User: A tryptophan sits on a strand at this site of ribonuclease III from Massarineae, an enzyme that cuts double-stranded RNA. How does this helical minibinder meet it?

Target: MENRITKVSDIFGYVFDDKMRCIEALQMDGQPLYLDGSWVNVPKNNRLAVLGDAILDATLCKLWYRASDAYGPRPARDWSSARNEVLGNGALYVRGESLGLGPLILVNLGHGNGPVSPKMMATTFEAMFGAIYMDGGEEAVLKTVKYLGLDNHPSLMVT

Starting binder: MNLGEFFRSSNPAQRENLADAFVSDRRNGLLTEEEAREQLRQLSESDLPEFERLVEEALRRAQ

In silico complex, binder last:
């Protein structure tokens, strides 16, 4: 488990104060986990994913609100497009796969040995932001957004 | 809790879930083969046969 947590921290550029938040974010199944010689009940990541989706939305929406170009502030349709392009499940899947997150996800017994699905990846990606938010607040989330380059979109910048 | 304590405190459905977790944690690399053997030693003589049966059922479901 320590090696898995370290790899997640490297991927997200965030060191957890409470490592159990990281473990919950990786937990797709809600089964007990063997941790440090003990069996522990760890919830599924689905509630963290709900939180993480909301926090990512708000964090990037704030960047859009402050964004502008030579002609002024960005219109609302630019937010809708940027949101889908950066935070859509397909976009999160591609990013999670490129970061090597897939093998770190704790999948249920029925999933087998295949790669995680796009939905599983997006859920875990969002849950990780929920966990980072609960552990380090809005500042930690923004720092991770920047570390991952999730803000690297013309509609989220002052240009 | 060790495996014996967890199993002893569990109802039948929780015991099935624990057996599934034993198998999945092996697959996810959380539980080594040596650790798995050590955890099985924590089960009482009366509990071990039941847990092993549940693990065998979990392995069949995983195929």

Model: The binder's L3, F6, L18, F22 and L31 surround that tryptophan, the target's W39, while helix 2 runs toward the target's L106 and L109. All structures and outcomes here are computed, and no experiment supports them.

User: What does M1Y/R27I do?

Model: It underperforms badly in silico. The binder's M1 pairs its backbone with the target's W39, and R27, on helix 2, rests against the target's L109. The mutant cannot be placed reliably, so neither mutation can be singled out.

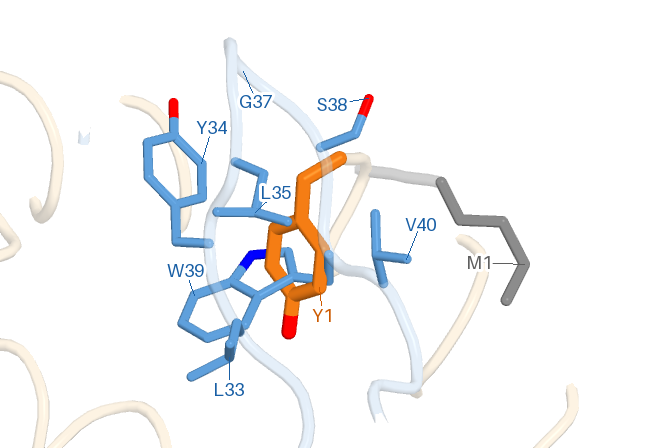
M1Y overlaid on the earlier pose near target Y34, S38 and W39, with the old side chain gray, the new one orange and target residues blue. Each close-up shows one of several predicted models, with close polar atoms joined by dashes; a bond that most other predictions lack is treated as absent in the text.

User: And S24Q/N28L, both on helix 2?

Model: The predicted effect is positive, and this design becomes the incumbent. Position 24 trades a hydrogen bond to the target's Q31 for bonds to the backbone of V107 and N108, plausibly through glutamine's longer reach. L28 gives up asparagine's bond to V107 but keeps its backbone bond to the target's R4 and lies against L106, a natural partner for leucine.

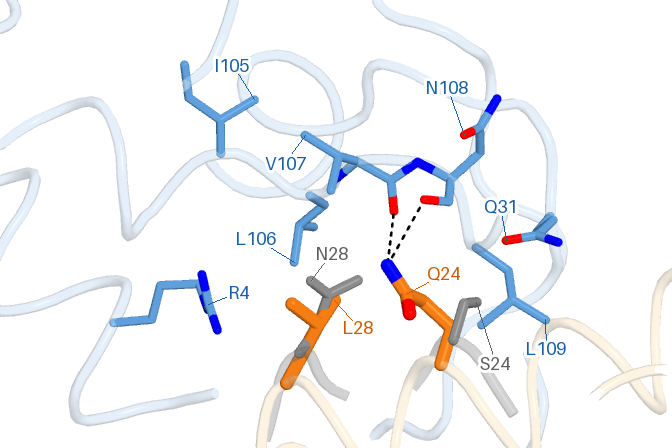
S24Q/N28L with target R4, Q31 and L106 through L109.

User: How does F6L/D20N/Q39M/A62M compare with that?

Model: It is predicted to be very harmful, leaving no trustworthy pose. In the incumbent, F6 contacts the target's P32, W39 and N41, and D20 and A62 flank L109. The binder's Q39, on helix 3, hydrogen-bonds to the target's W39. Methionine is poorly suited to that bond, though it is only one of four suspects.

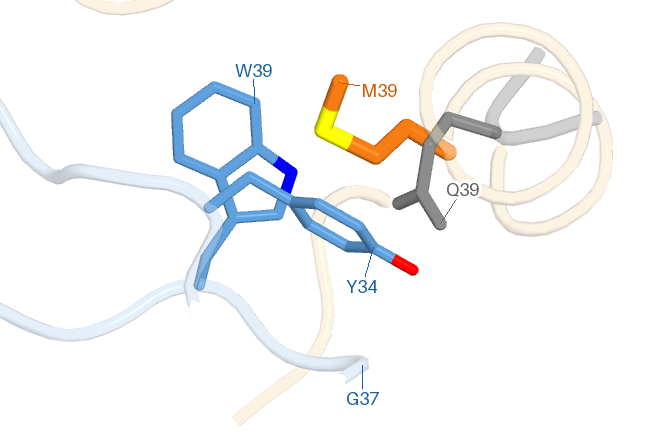
Q39M beside target Y34, G37 and W39.

User: What about L3F/E35D?

Model: The predicted effect is strongly negative, and the binding mode becomes uncertain. L3, on helix 1, meets the target's W39, and E35, on helix 3, meets Y34. Phenylalanine may crowd the tryptophan, or aspartate may fall short of the tyrosine.

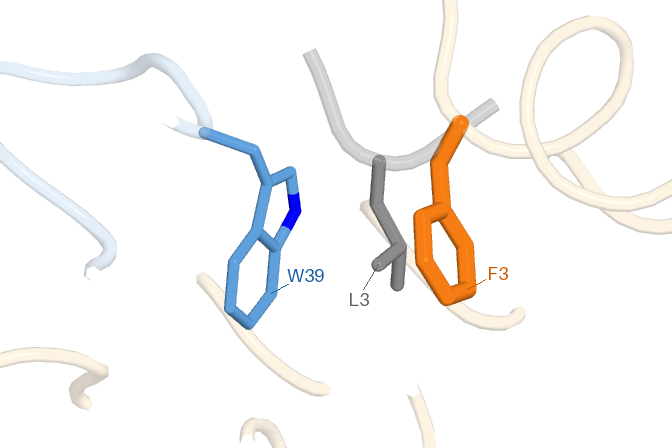
L3F next to target W39.

User: Does D20S/A58L change anything?

Model: It underperforms the incumbent in silico. Position 20 exchanges its contact with the target's L109 for a hydrogen bond to Q31, while position 58, on helix 4, only grazes L109 with either side chain. The new bond apparently does not make up for what the pair costs.

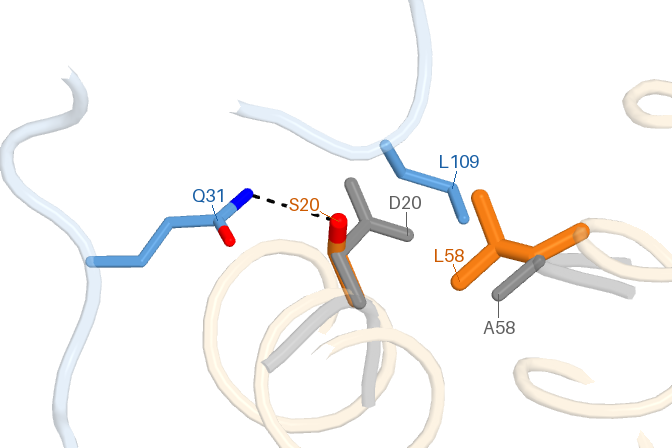
D20S/A58L with target Q31 and L109.

User: What happens with A21G/Q24A?

Model: This pair is predicted to be very harmful. Glycine removes the methyl group that sits against the target's P32, and alanine loses Q24's bonds to the backbone of V107 and N108. Both are left with glancing contacts, and glycine may also loosen helix 2.

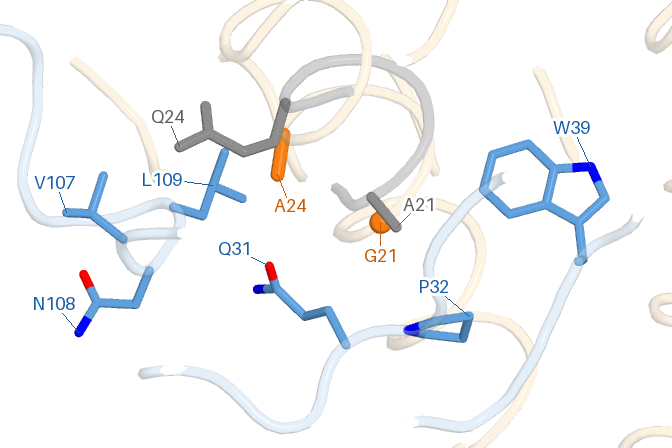
Q24A/A21G near target P32 and V107 through L109.

User: And R27A alone?

Model: Its predicted effect is negative. In the incumbent, R27 lies along the target's L109 and hydrogen-bonds to N113, whereas alanine makes no lasting contact. This suggests that arginine's long stem, its polar tip or both contribute.

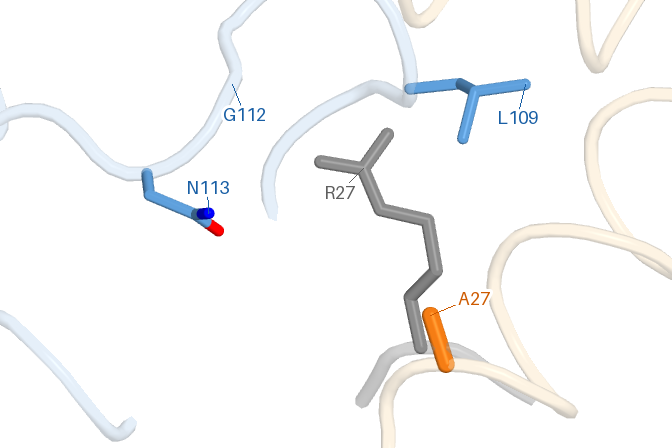
R27A facing target L109, G112 and N113.

User: How about A21G/R27Y?

Model: That design underperforms in silico. Y27 contacts the target's L109 and bonds to both the side chain and backbone of N113, but G21 again only brushes P32. The binder's N17 gains contact with P32 as D20 loses L109. The glycine could be masking a serviceable tyrosine.

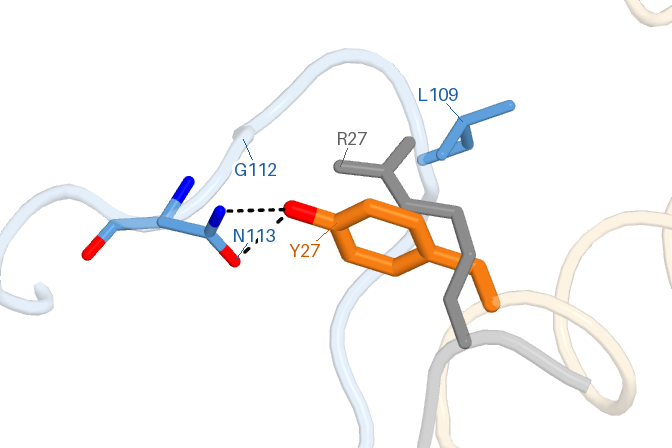
R27Y alongside target L109, G112 and N113.

User: What is predicted for N2D/F22G/D25E/R27T?

Model: A large negative effect, with no dependable placement. N2 only skims the target's W39, but F22 presses against it, D25 bonds to the backbone of Y34, and R27 spans L109 and N113. Stripping away the phenyl ring is a plausible cause, though these mutations cannot be separated.

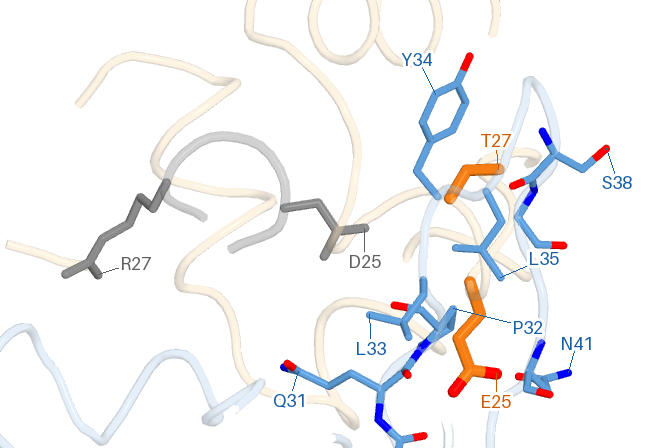
D25E/R27T overlaid on the earlier pose, with target L33, Y34 and W39 among the residues drawn.

User: And M1Q/L3G/D25E/Q39F?

Model: It underperforms by a wide margin in silico. E25 keeps the bond to the target's Y34 backbone and adds contact with W39. However, that tryptophan loses its backbone pairing with position 1, its cover from L3 and its bond to the binder's Q39. L28 also leaves the target's R4 and L106, and L18 leaves P32, hinting that the whole binder shifts.

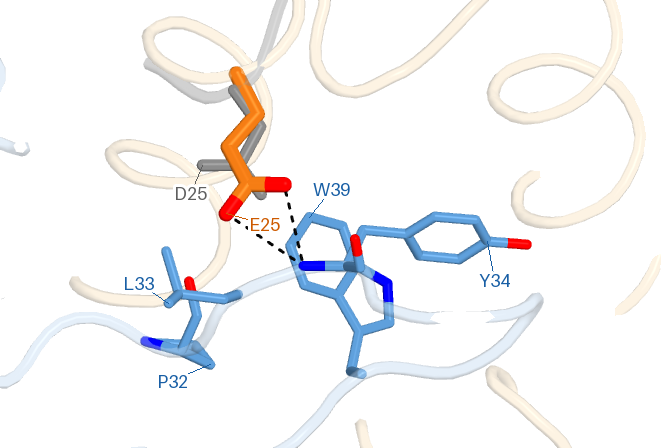
D25E with target P32, L33, Y34 and W39.

User: Where does L3I/F6M/L28E/A58E land?

Model: It is predicted to be severely harmful, and no reliable complex emerges. L3I and F6M reshape the surface that holds the target's W39, and L28E puts a charge where leucine meets L106. Either could disturb nonpolar packing, while A58 has little contact to lose.

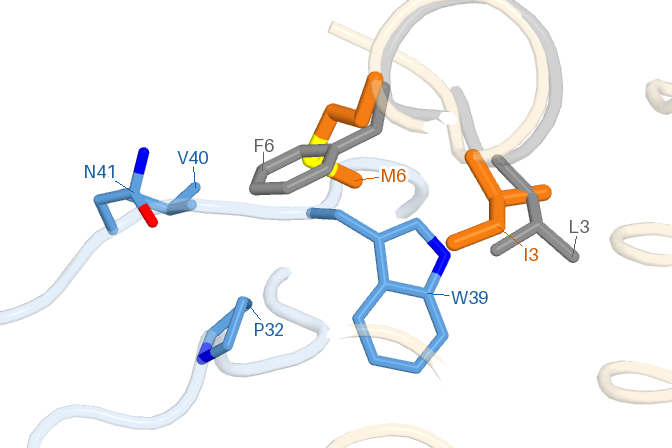
F6M/L3I overlaid on the earlier pose by target P32, W39 and N41.

User: What does A21F do by itself?

Model: The predicted effect is sharply negative. A21 sits directly against the target's P32, and with phenylalanine no convincing pose remains. There is probably too little room for a ring.

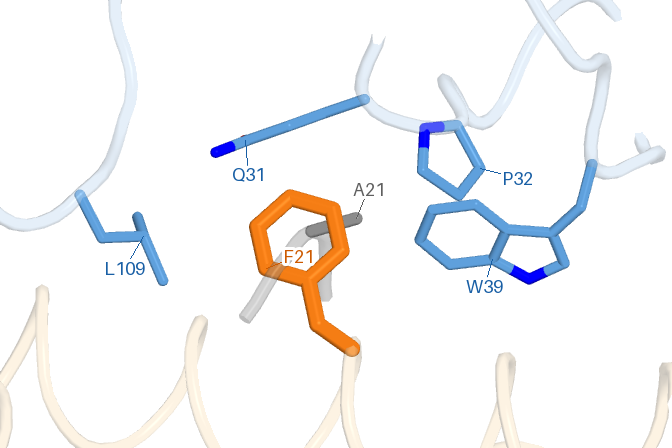
A21F amid target Q31, P32, W39 and L109.

User: And D25N?

Model: It outperforms the incumbent in silico and replaces it. N25 keeps the contact with the target's L33 and the bond to Y34's backbone, adds a bond to P32's backbone, and touches W39. Unlike aspartate, an amide can donate as well as accept hydrogen bonds, which likely suits this stretch of backbone.

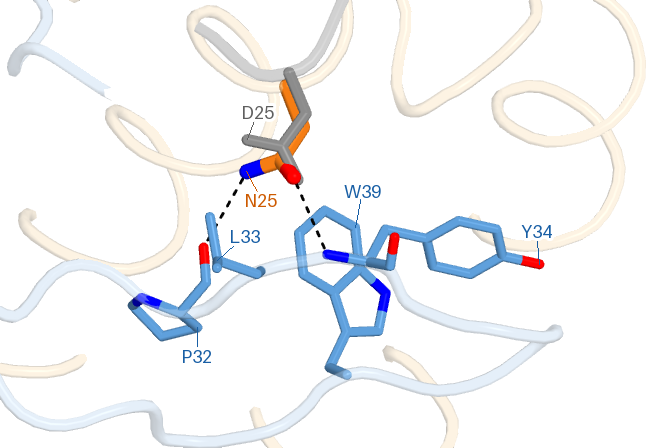
D25N against target P32, L33, Y34 and W39.

User: How does M1Q/L3A fare on that background?

Model: It is predicted to be harmful. Q1 preserves the backbone pairing with the target's W39, but A3 hardly reaches the ring that leucine covers. The lost packing is the likelier cause, although the two mutations come together.

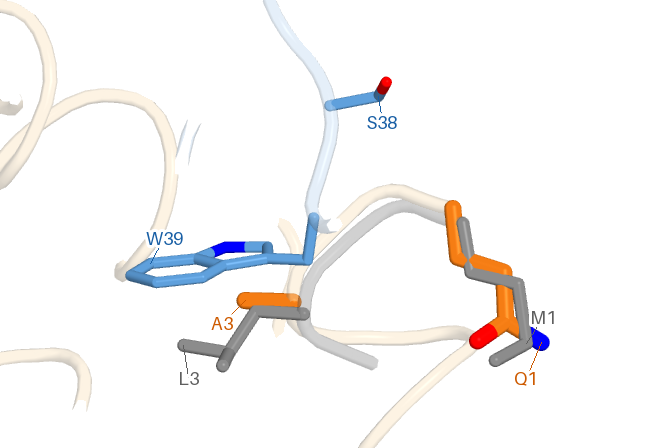
M1Q/L3A near target S38 and W39.

User: What about N17S, on helix 2?

Model: It is predicted to be harmless but no real help, so the incumbent stays. N17 only grazes the target's G30, Q31 and P32, and serine makes no steady contact, so little seems to be at stake.

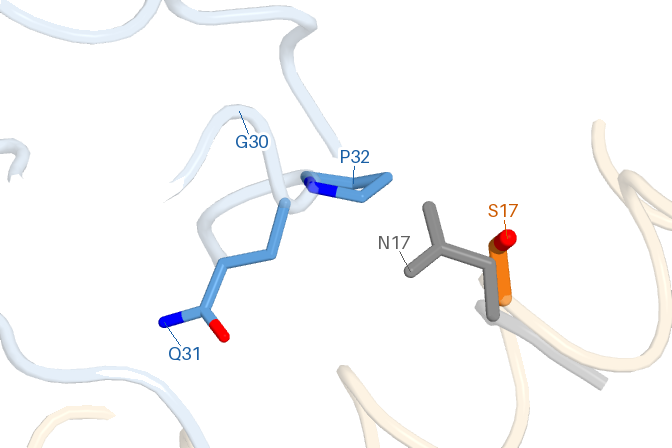
N17S near target G30, Q31 and P32.

User: And M1L/R27K/A58V/A62M?

Model: This design falls far short, underperforming in silico. K27 bonds to the target's N113, but positions 27, 58 and 62 all lose touch with L109, and L1 no longer pairs with W39. The bonds from Q24 to N108 and from L28 to R4 also vanish. New contacts with the target's L33, Y34 and W39 apparently cannot compensate.

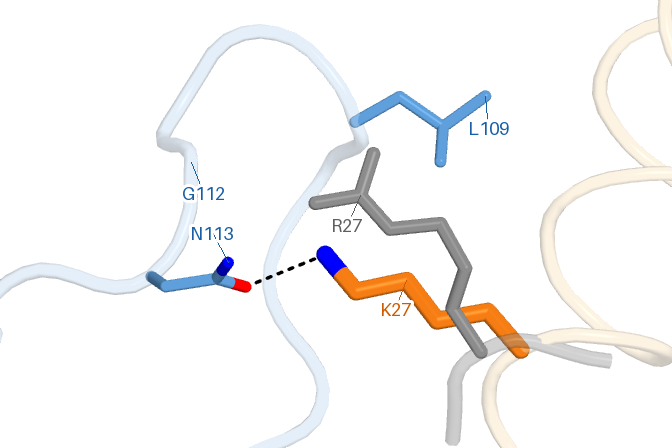
R27K with target L109, G112 and N113.

User: What does F6Y/N17S/Q24N/Q39E do?

Model: It is predicted to be helpful and becomes the incumbent. Y6 keeps phenylalanine's contacts and adds a hydrogen bond to the target's N41, while S17 now meets Q31. N24 lets go of N108 but bonds to D29 and still to V107's backbone. The binder's E39 bonds to both Y34 and W39, as suits a carboxylate facing two donors. R27 also gains bonds to the backbone of N108, L109 and G112. No mutation can take sole credit, and N17S alone makes little difference.

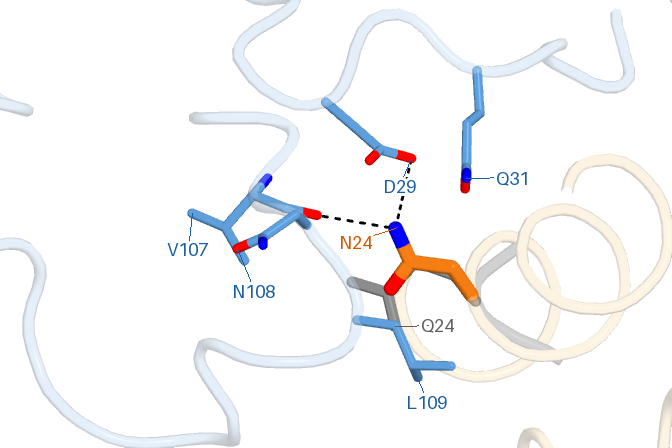
Q24N with target D29, Q31 and V107 through L109.

User: Which design is best overall?

Model: That one, which far outperforms the start in silico and has a confidently predicted interface. It carries F6Y/N17S/S24N/D25N/N28L/Q39E.

Final binder: MNLGEYFRSSNPAQRESLADAFVNNRRLGLLTEEEAREELRQLSESDLPEFERLVEEALRRAQ

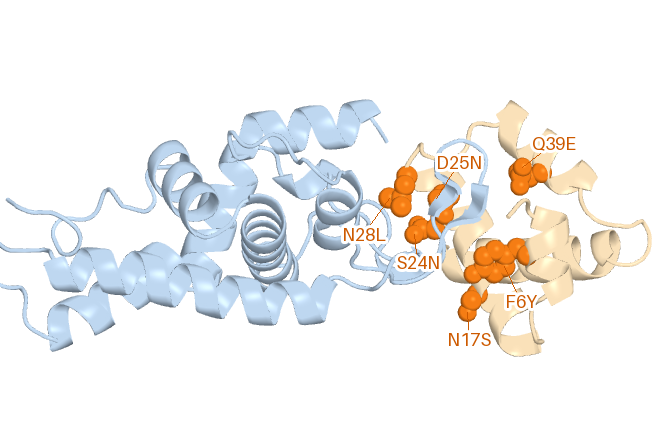
The final complex, with the target pale blue, the binder pale orange and side chains that differ from the start as orange spheres.

User: So what does this target want from a binder?

Model: The predictions favor enclosing the target's W39 with large nonpolar side chains at binder positions 3, 18, 22 and 31, an aromatic ring at 6, and backbone pairing from position 1. Alanine fits at 21, against the target's P32, and leucine at 28, against L106.

Around that core, they favor amides at 24 and 25 that bond to the target's backbone, with the clearest evidence for N25. Arginine's length and polar tip suit position 27, beside the target's L109. Y6 and E39 add bonds to the target's N41, Y34 and W39, though their support comes only as part of a group.

The predictions disfavor bulk at 21 and trimming 27 to alanine. Designs with glycine at 21, a smaller side chain at 3 or lost contact with L109 through combined mutations also fare poorly, even when they gain contacts elsewhere.